# Side-chain recognition in a nanobody designed against a CsbD-like protein

The target was a CsbD-like domain-containing protein.

Target sequence: MNEDIAKGNWKQFKGKVKEQWGKLTDDDIDVIAGKRDQLLGKLQERQGLAQDEAEKQVSEWETRNNYKW

Starting nanobody, numbered sequentially along its chain: QVQLVESGGGLVQAGGSLRLSCAASGITFSSYTMGWYRQAPGKERELVAGIIIKYDKTYYADSVKGRFTISRDNAKNTVYLQMNSLKPEDTAVYYCAAKRLFGSSWDYWGQGTQVTVSS

Co-folded model of the target and the binder:
């Protein structure tokens, strides 16, 4: 998936991302830019999640939404 | 060389149970998330259950929560999927898969085992 398609796909999920993780800002979502490692980092930073819980929550979210990175 | 080998599929009546097994070799379990995908004919593969081995944390698709349980046996390098209260819509080929911990993609796949649930 090219970078523009991946960024566009990520932006389409912005509402679901903010619903799931309310402390992520619009700027955070732009920085993540569809990269899973960036989402994990922002969750630890903004939500105060430990690494294991961040991994679990992202895994649950991507499963529920059938999200492909 | 990584190998994932599924077993335990079969034909079962609605309301019944099956237990799938996935024997893994060639991986360090704690470096991976193990999962079960399923694919019905003409449908995309969907993840139904995952276990983050290092942290012993599990997660499930909404369609199977409360009915399916993923587990592991460290001594046998094996993960299981206990499927209870089976429904005809659970009919699919079930695949074991492995993903690097924190990774974005599922790199290793088994050949699949058929589960058929009759009404």
């Amino acid at each position: 998936m090219n970078e523009d398609i991946a960024k566009g796909n990520w932006k389409q999920f912005k509402g679901k991302v903010k619903e799931q993780w309310g402390k992520l800002t619009d700027d955070d979502i732009d920085v993540i830019a569809g990269k899973r490692d960036q989402l994990l980092g922002k969750l630890q930073e903004r939500q105060g999640l430990a690494q294991d819980e961040a991994e679990k929550q992202v895994s649950e979210w991507e499963t529920r939404n059938n999200y492909k990175w | 060389q990584v190998q994932l080998v599924e077993s335990g599929g079969g034909l079962v009546q609605a309301g019944g149970s099956l237990r799938l097994s996935c024997a893994a070799s060639g991986i360090t379990f704690s470096s991976y998330t193990m999962g079960w995908y399923r694919q019905a004919p003409g449908k995309e593969r969907e993840l139904v259950a995952g276990i983050i081995i290092k942290y012993d944390k599990t997660y499930y698709a909404d369609s199977v929560k409360g009915r399916f349980t993923i587990s592991r046996d460290n001594a046998k390098n094996t993960v299981y999927l206990q499927m209870n209260s089976l429904k005809p819509e659970d009919t699919a080929v079930y695949y074991c898969a492995a993903k690097r911990l924190f990774g974005s993609s599922w790199d290793y796949w088994g050949q699949g085992t058929q589960v058929t649930v009759s009404s």

Every structure and binding outcome here was computed, with no experimental measurement behind it.

## Round 1: F29V, K57I and G103A

The binder's Phe29, in CDR1, had no lasting contact with the target. Lys57, in CDR2, lay against the target's Asp52 and Lys56 and formed a salt bridge with Glu53. Gly103, in CDR3, made a backbone hydrogen bond to the target's Arg36.

The predicted verdict on the three edits was a large loss, and the starting design remained the baseline. The variant could not be placed reliably on the target. Isoleucine cannot form a salt bridge, which may have mattered, but no single edit could be blamed.

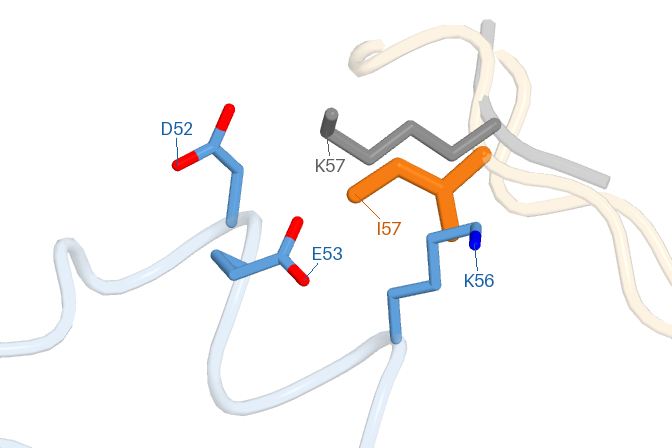
K57I near the target's Asp52, Glu53 and Lys56, with the variant laid onto the earlier pose; in close-ups the old side chain is gray, the new one orange and the target's residues blue. Dashes in these pictures mark polar contacts in a single prediction; the discussion ignores those that don't recur across predictions.

## Round 2: Y55T, Y59L and L101F

In the binder's CDR2, Tyr55 rested on the target's Asp52, and Tyr59 on its Ser59 and Glu60. Leu101, in CDR3, only grazed the target's Glu55.

When these edits were modeled, the complex was strongly destabilized, and they were dropped. No dependable binding geometry emerged. Removing two aromatic rings plausibly took away broad packing surfaces, although the bulkier Phe101 could also have interfered.

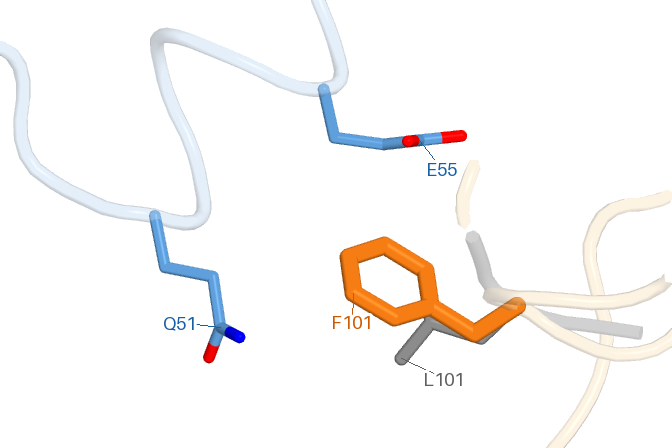
L101F near the target's Gln51 and Glu55, with the variant laid onto the earlier pose.

## Round 3: K57Y, T58E and F102M

The binder's Lys57 still paired with the target's Glu53, while its neighbor Thr58 brushed Lys56 and Glu60. Phe102, in CDR3, lay against the target's Leu40, Gln51 and Glu55, with a backbone hydrogen bond to Arg36.

Computed against the baseline, the outcome was positive for binding, and all three edits were carried forward. Tyr57 gave up the salt bridge but packed on the target's Lys56 and Glu60, hydrogen-bonding to the latter. Glu58 made no persistent contact, and Met102 kept the contacts of phenylalanine. The binder's Tyr55 also gained packing on the target's Glu55 and Lys56, while its Ser104 lost touch with Trp69.

Lysine and glutamate carry their charges on hydrocarbon stems that an aromatic ring can cover. Such packing may explain the gain, though the edits were not separated here.

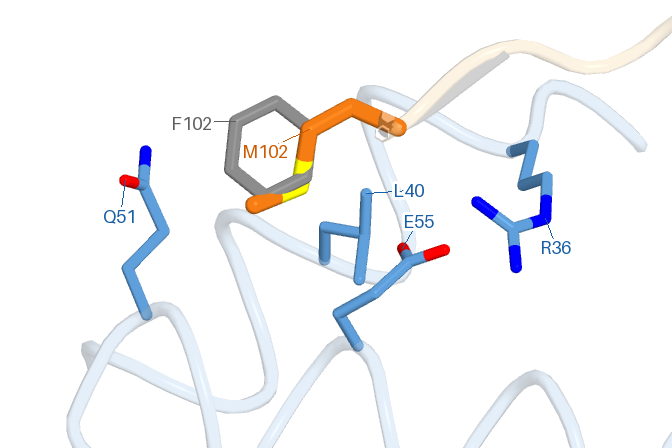
F102M among the target's Arg36, Leu40, Gln51 and Glu55.

## Round 4: Y59T

In the new baseline, the binder's Tyr59 spanned the target's helical residues Ser59, Glu60 and Thr63. With threonine in its place, affinity was predicted to fall sharply, and the edit was discarded.

The binder shifted, leaving Thr59 against the target's Thr63 and Arg64. Its Ile52 moved from the target's Lys56 to Ser59 and Glu60, and its framework Leu47 from Thr63 to Asn66. A salt bridge between the binder's Glu44 and the target's Lys68 disappeared. The tyrosine had probably helped fix the binder's position along the helix.

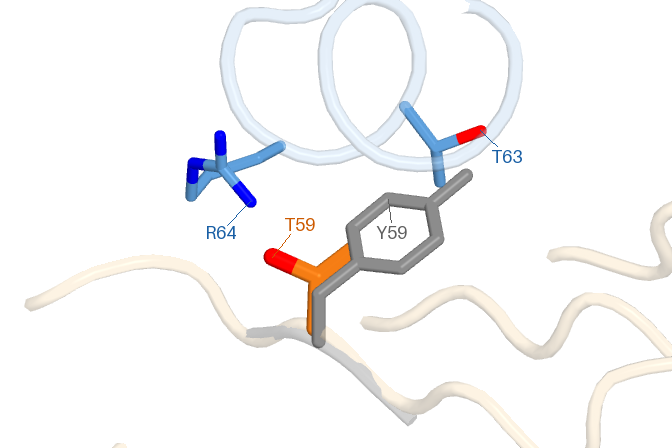
Y59T beside the target's Thr63 and Arg64, with the old binder laid onto the new pose.

## Round 5: Y57W

The binder's Tyr57 covered the target's Lys56 and Glu60 and hydrogen-bonded to Glu60. Computationally, the tryptophan variant bound far less favorably than the baseline, which was retained.

Trp57 still reached Lys56 but lost both interactions with Glu60. Aromatic character alone was apparently insufficient, perhaps because the larger, fused ring could not lie across both residues.

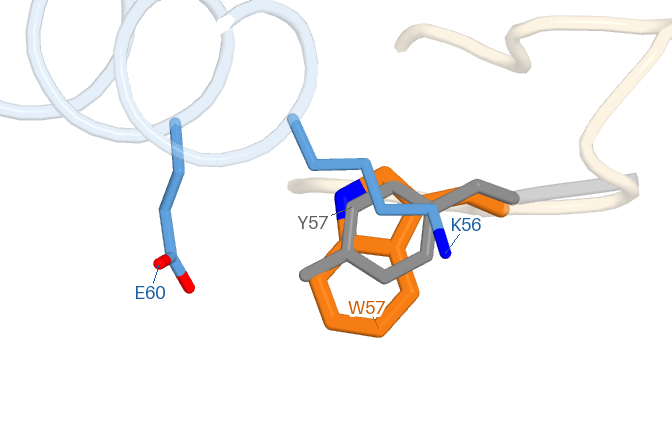
Y57W beside the target's Lys56 and Glu60.

## Round 6: Y57F

This edit removed only the hydroxyl of the binder's Tyr57, the group able to hydrogen-bond to the target's Glu60. The predicted verdict was neutral, and tyrosine stayed.

Phe57 lost the hydrogen bond but still packed on Lys56 and Glu60. Elsewhere, the binder's Glu44 gained a hydrogen bond to the target's Asn66. That may have offered some compensation, but the simplest inference was that the ring mattered more than its hydroxyl.

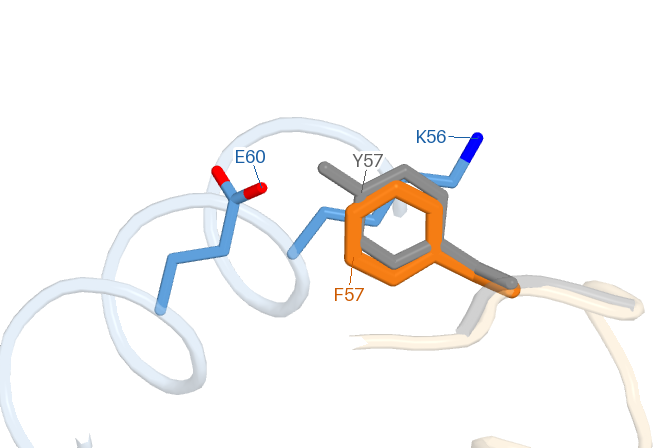
Y57F beside the target's Lys56 and Glu60.

## Round 7: Y55F, Y59N and S104L

The binder's Tyr55 contacted the target's Asp52, Glu55 and Lys56, and Tyr59 contacted Ser59, Glu60 and Thr63. Ser104, in CDR3, rested on the target's Arg36. When the three edits were modeled, the complex was greatly destabilized, so none was kept.

Phe55 held only Lys56, Asn59 moved to Thr63 and Arg64, and Leu104 touched Trp69 as well as Arg36. The binder's Leu47 and Ile52 slid just as they had with Y59T, and the Glu44 salt bridge was again lost. This resemblance pointed toward the missing ring at position 59, without clearing the other edits.

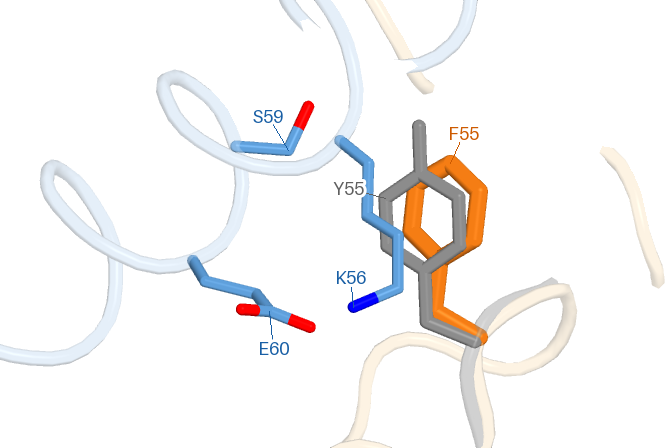
Y55F near the target's Lys56, Ser59 and Glu60, with the old binder laid onto the new pose.

## Round 8: Y57N

A short amide replaced the binder's Tyr57 ring over the target's Lys56 and Glu60. Computed against the baseline, the outcome was strongly negative for binding, and the edit was set aside.

The model settled on no trustworthy arrangement. Asparagine can form hydrogen bonds, but it probably lacked the reach and surface to replace the ring.

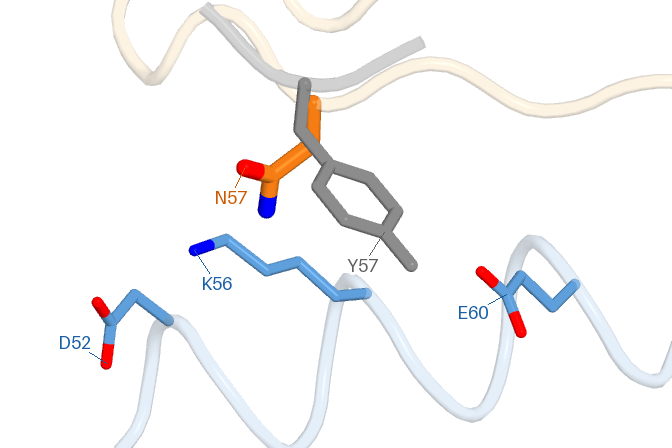
Y57N near the target's Asp52, Lys56 and Glu60, with the variant laid onto the earlier pose.

## Round 9: Y57L

Leucine put a branched, nonpolar side chain where the binder's Tyr57 met the target's Lys56 and Glu60. Affinity was expected to drop steeply, and the baseline stood.

The variant's position on the target was uncertain. Since phenylalanine had been tolerated, the missing hydroxyl was an unlikely cause. The site seemed to favor a flat face over hydrophobicity alone.

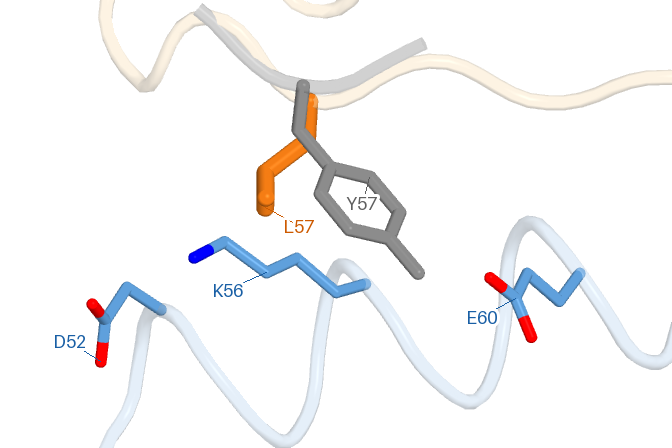
Y57L near the target's Asp52, Lys56 and Glu60, with the variant laid onto the earlier pose.

## Round 10: Y57I

Isoleucine, which branches next to the backbone, replaced the same binder tyrosine over the target's Lys56 and Glu60. Computationally, this variant bound much less favorably than the baseline and was not retained.

Again no reliable complex emerged, consistent with a compact aliphatic group failing to span the site. Ile57 had also been present in round 1 and may have contributed to that loss.

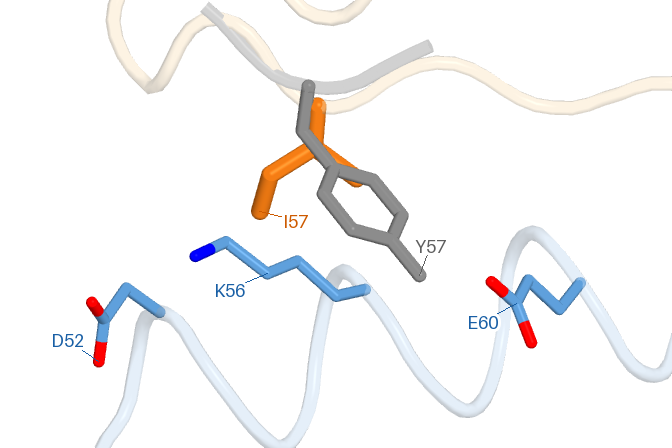
Y57I near the target's Asp52, Lys56 and Glu60, with the variant laid onto the earlier pose.

## Round 11: Y59Q

Glutamine replaced the binder's Tyr59, which lay across the target's Ser59, Glu60 and Thr63. The predicted verdict was a heavy loss, and tyrosine was kept.

No convincing placement was found. Glutamine is longer than threonine but flexible, and the losses with both suggested that polarity could not substitute for a broad, rigid ring.

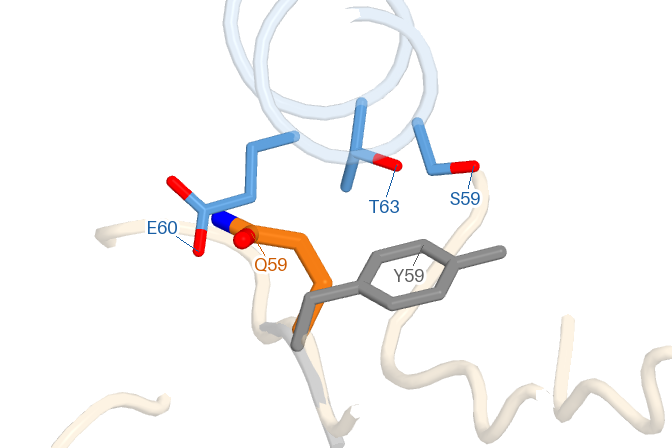
Y59Q near the target's Ser59, Glu60 and Thr63, with the variant laid onto the earlier pose.

## Round 12: M102F

The binder's Met102 packed against the target's Leu40, Gln51 and Glu55, with its backbone hydrogen-bonded to Arg36. When the original phenylalanine was restored in the model, the complex was stabilized, and this variant became the baseline.

The contact partners were unchanged, so they did not explain the gain. A rigid ring may have filled the space beside Leu40 better than flexible methionine. The result also implied that round 3 had improved despite F102M, through one or both of its CDR2 edits.

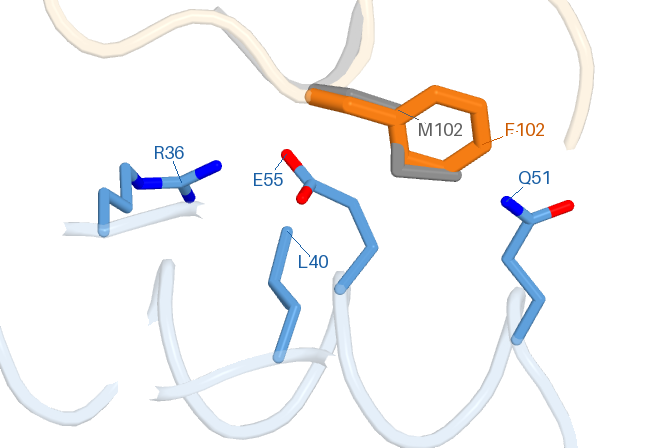
M102F among the target's Arg36, Leu40, Gln51 and Glu55.

## Round 13: G103A

This edit added a methyl group to the binder's Gly103, whose backbone hydrogen-bonded to the target's Arg36. Computed against the baseline, the outcome was essentially flat for binding, and glycine stayed.

Ala103 lost the hydrogen bond and only skimmed Arg36. That bond therefore seemed dispensable, and G103A looked an unlikely sole cause of the loss in round 1.

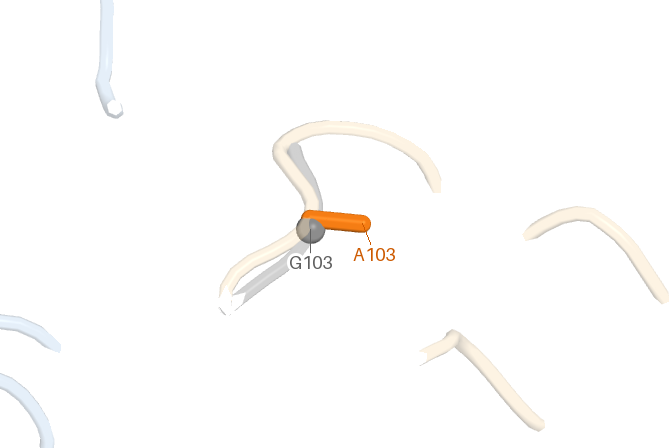
G103A, with no target residue close enough to be drawn.

## Round 14: I52L, Y55S and Y57F

In the binder's CDR2, Ile52 touched the target's Glu55 and Lys56, Tyr55 touched those residues and Asp52, and Tyr57 engaged Lys56 and Glu60. With all three replaced, affinity was predicted to decline severely, and the baseline was unchanged.

The binding geometry was left unresolved. Because Y57F alone had been neutral, suspicion fell on the lost ring at position 55, the altered branching at 52, or both.

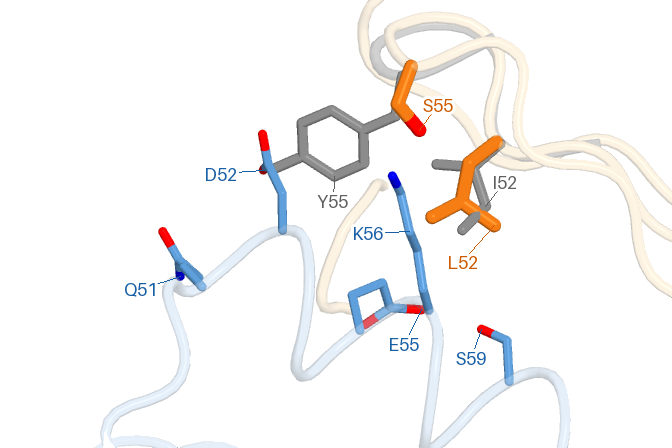
I52L and Y55S near the target's Gln51, Asp52, Glu55, Lys56 and Ser59.

## Round 15: Y57F, Y59L and F102I

The binder's Tyr57 and Tyr59 together covered the target's Lys56, Ser59, Glu60 and Thr63, while Phe102 met Arg36, Leu40, Gln51 and Glu55. Computationally, the triple variant bound far less favorably than the baseline and was rejected.

It had no well-defined position on the target. Aliphatic replacements at 59 and 102 were the likelier causes, since both positions had already favored rings, but their effects could not be separated.

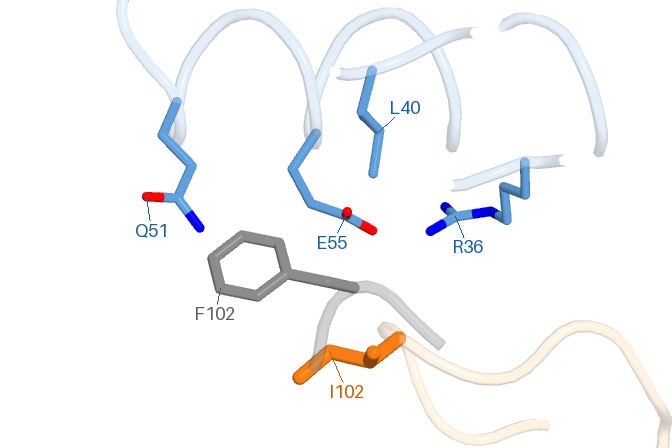
F102I near the target's Arg36, Leu40, Gln51 and Glu55.

## Round 16: Y57N, R100K and W106Y

The binder's Tyr57 engaged the target's Lys56 and Glu60, whereas Arg100 and Trp106, in CDR3, had no regular contact with the target. The predicted verdict was a large loss, and the edits were not adopted.

Asn57 touched only Lys56, and Lys100 and Tyr106 formed no stable contacts. The binder shifted, losing its Ile52 packing and Lys99 salt bridge with the target's Glu55, along with the Phe102 backbone bond to Arg36. Y57N had been damaging by itself and could account for the result, although indirect effects of the CDR3 edits remained possible.

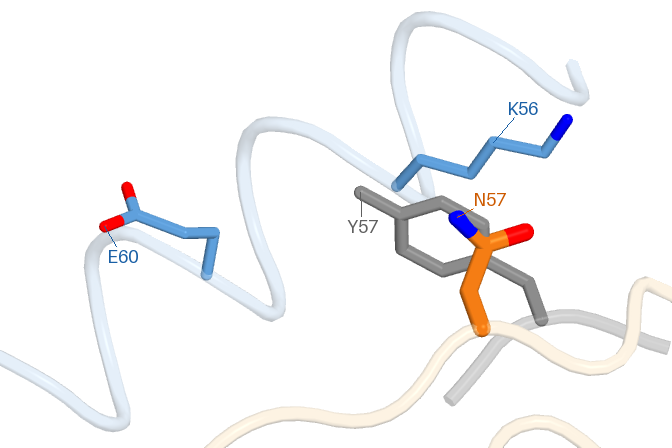
Y57N beside the target's Lys56 and Glu60.

## The resulting design and the target's preferences

The best design came from round 12 and differed from the start only by K57Y and T58E. It was predicted to bind far better than the start, with moderate confidence in the modeled interface.

Final sequence: QVQLVESGGGLVQAGGSLRLSCAASGITFSSYTMGWYRQAPGKERELVAGIIIKYDYEYYADSVKGRFTISRDNAKNTVYLQMNSLKPEDTAVYYCAAKRLFGSSWDYWGQGTQVTVSS

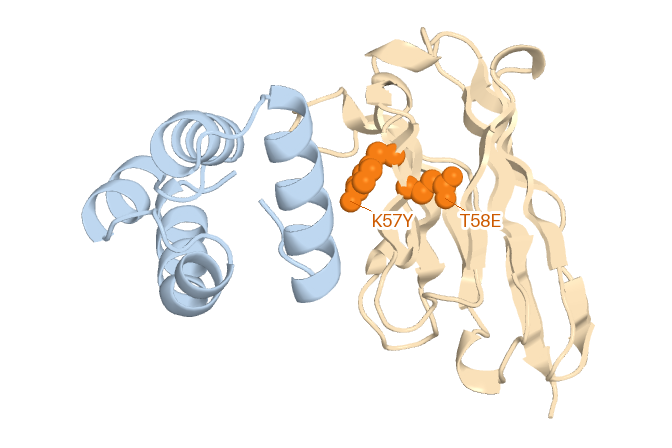
The whole final complex, with the target pale blue, the binder pale orange and the side chains that differ from the start as orange spheres.

The predictions favored aromatic rings laid across the target's largely charged helical surface. Binder position 57 preferred tyrosine or phenylalanine over the target's Lys56 and Glu60. Position 59 preferred tyrosine across Ser59, Glu60 and Thr63, and position 102 preferred phenylalanine to methionine beside Leu40, Gln51 and Glu55.

The binder's Ile52 and Tyr55 added packing around the target's Glu55 and Lys56, and its Lys99 formed a salt bridge with Glu55, despite lying near the like-charged Arg36. These contacts seemed worth preserving, though none was tested alone. The separate contribution of the binder's Glu58 also remained unknown.

The predictions tolerated losing either the Tyr57 hydroxyl or the Gly103 hydrogen bond. They argued against tryptophan, asparagine, leucine or isoleucine at binder position 57, and against giving up the ring at 59. Above all, they favored a well-fitted six-membered ring at positions 57, 59 and 102.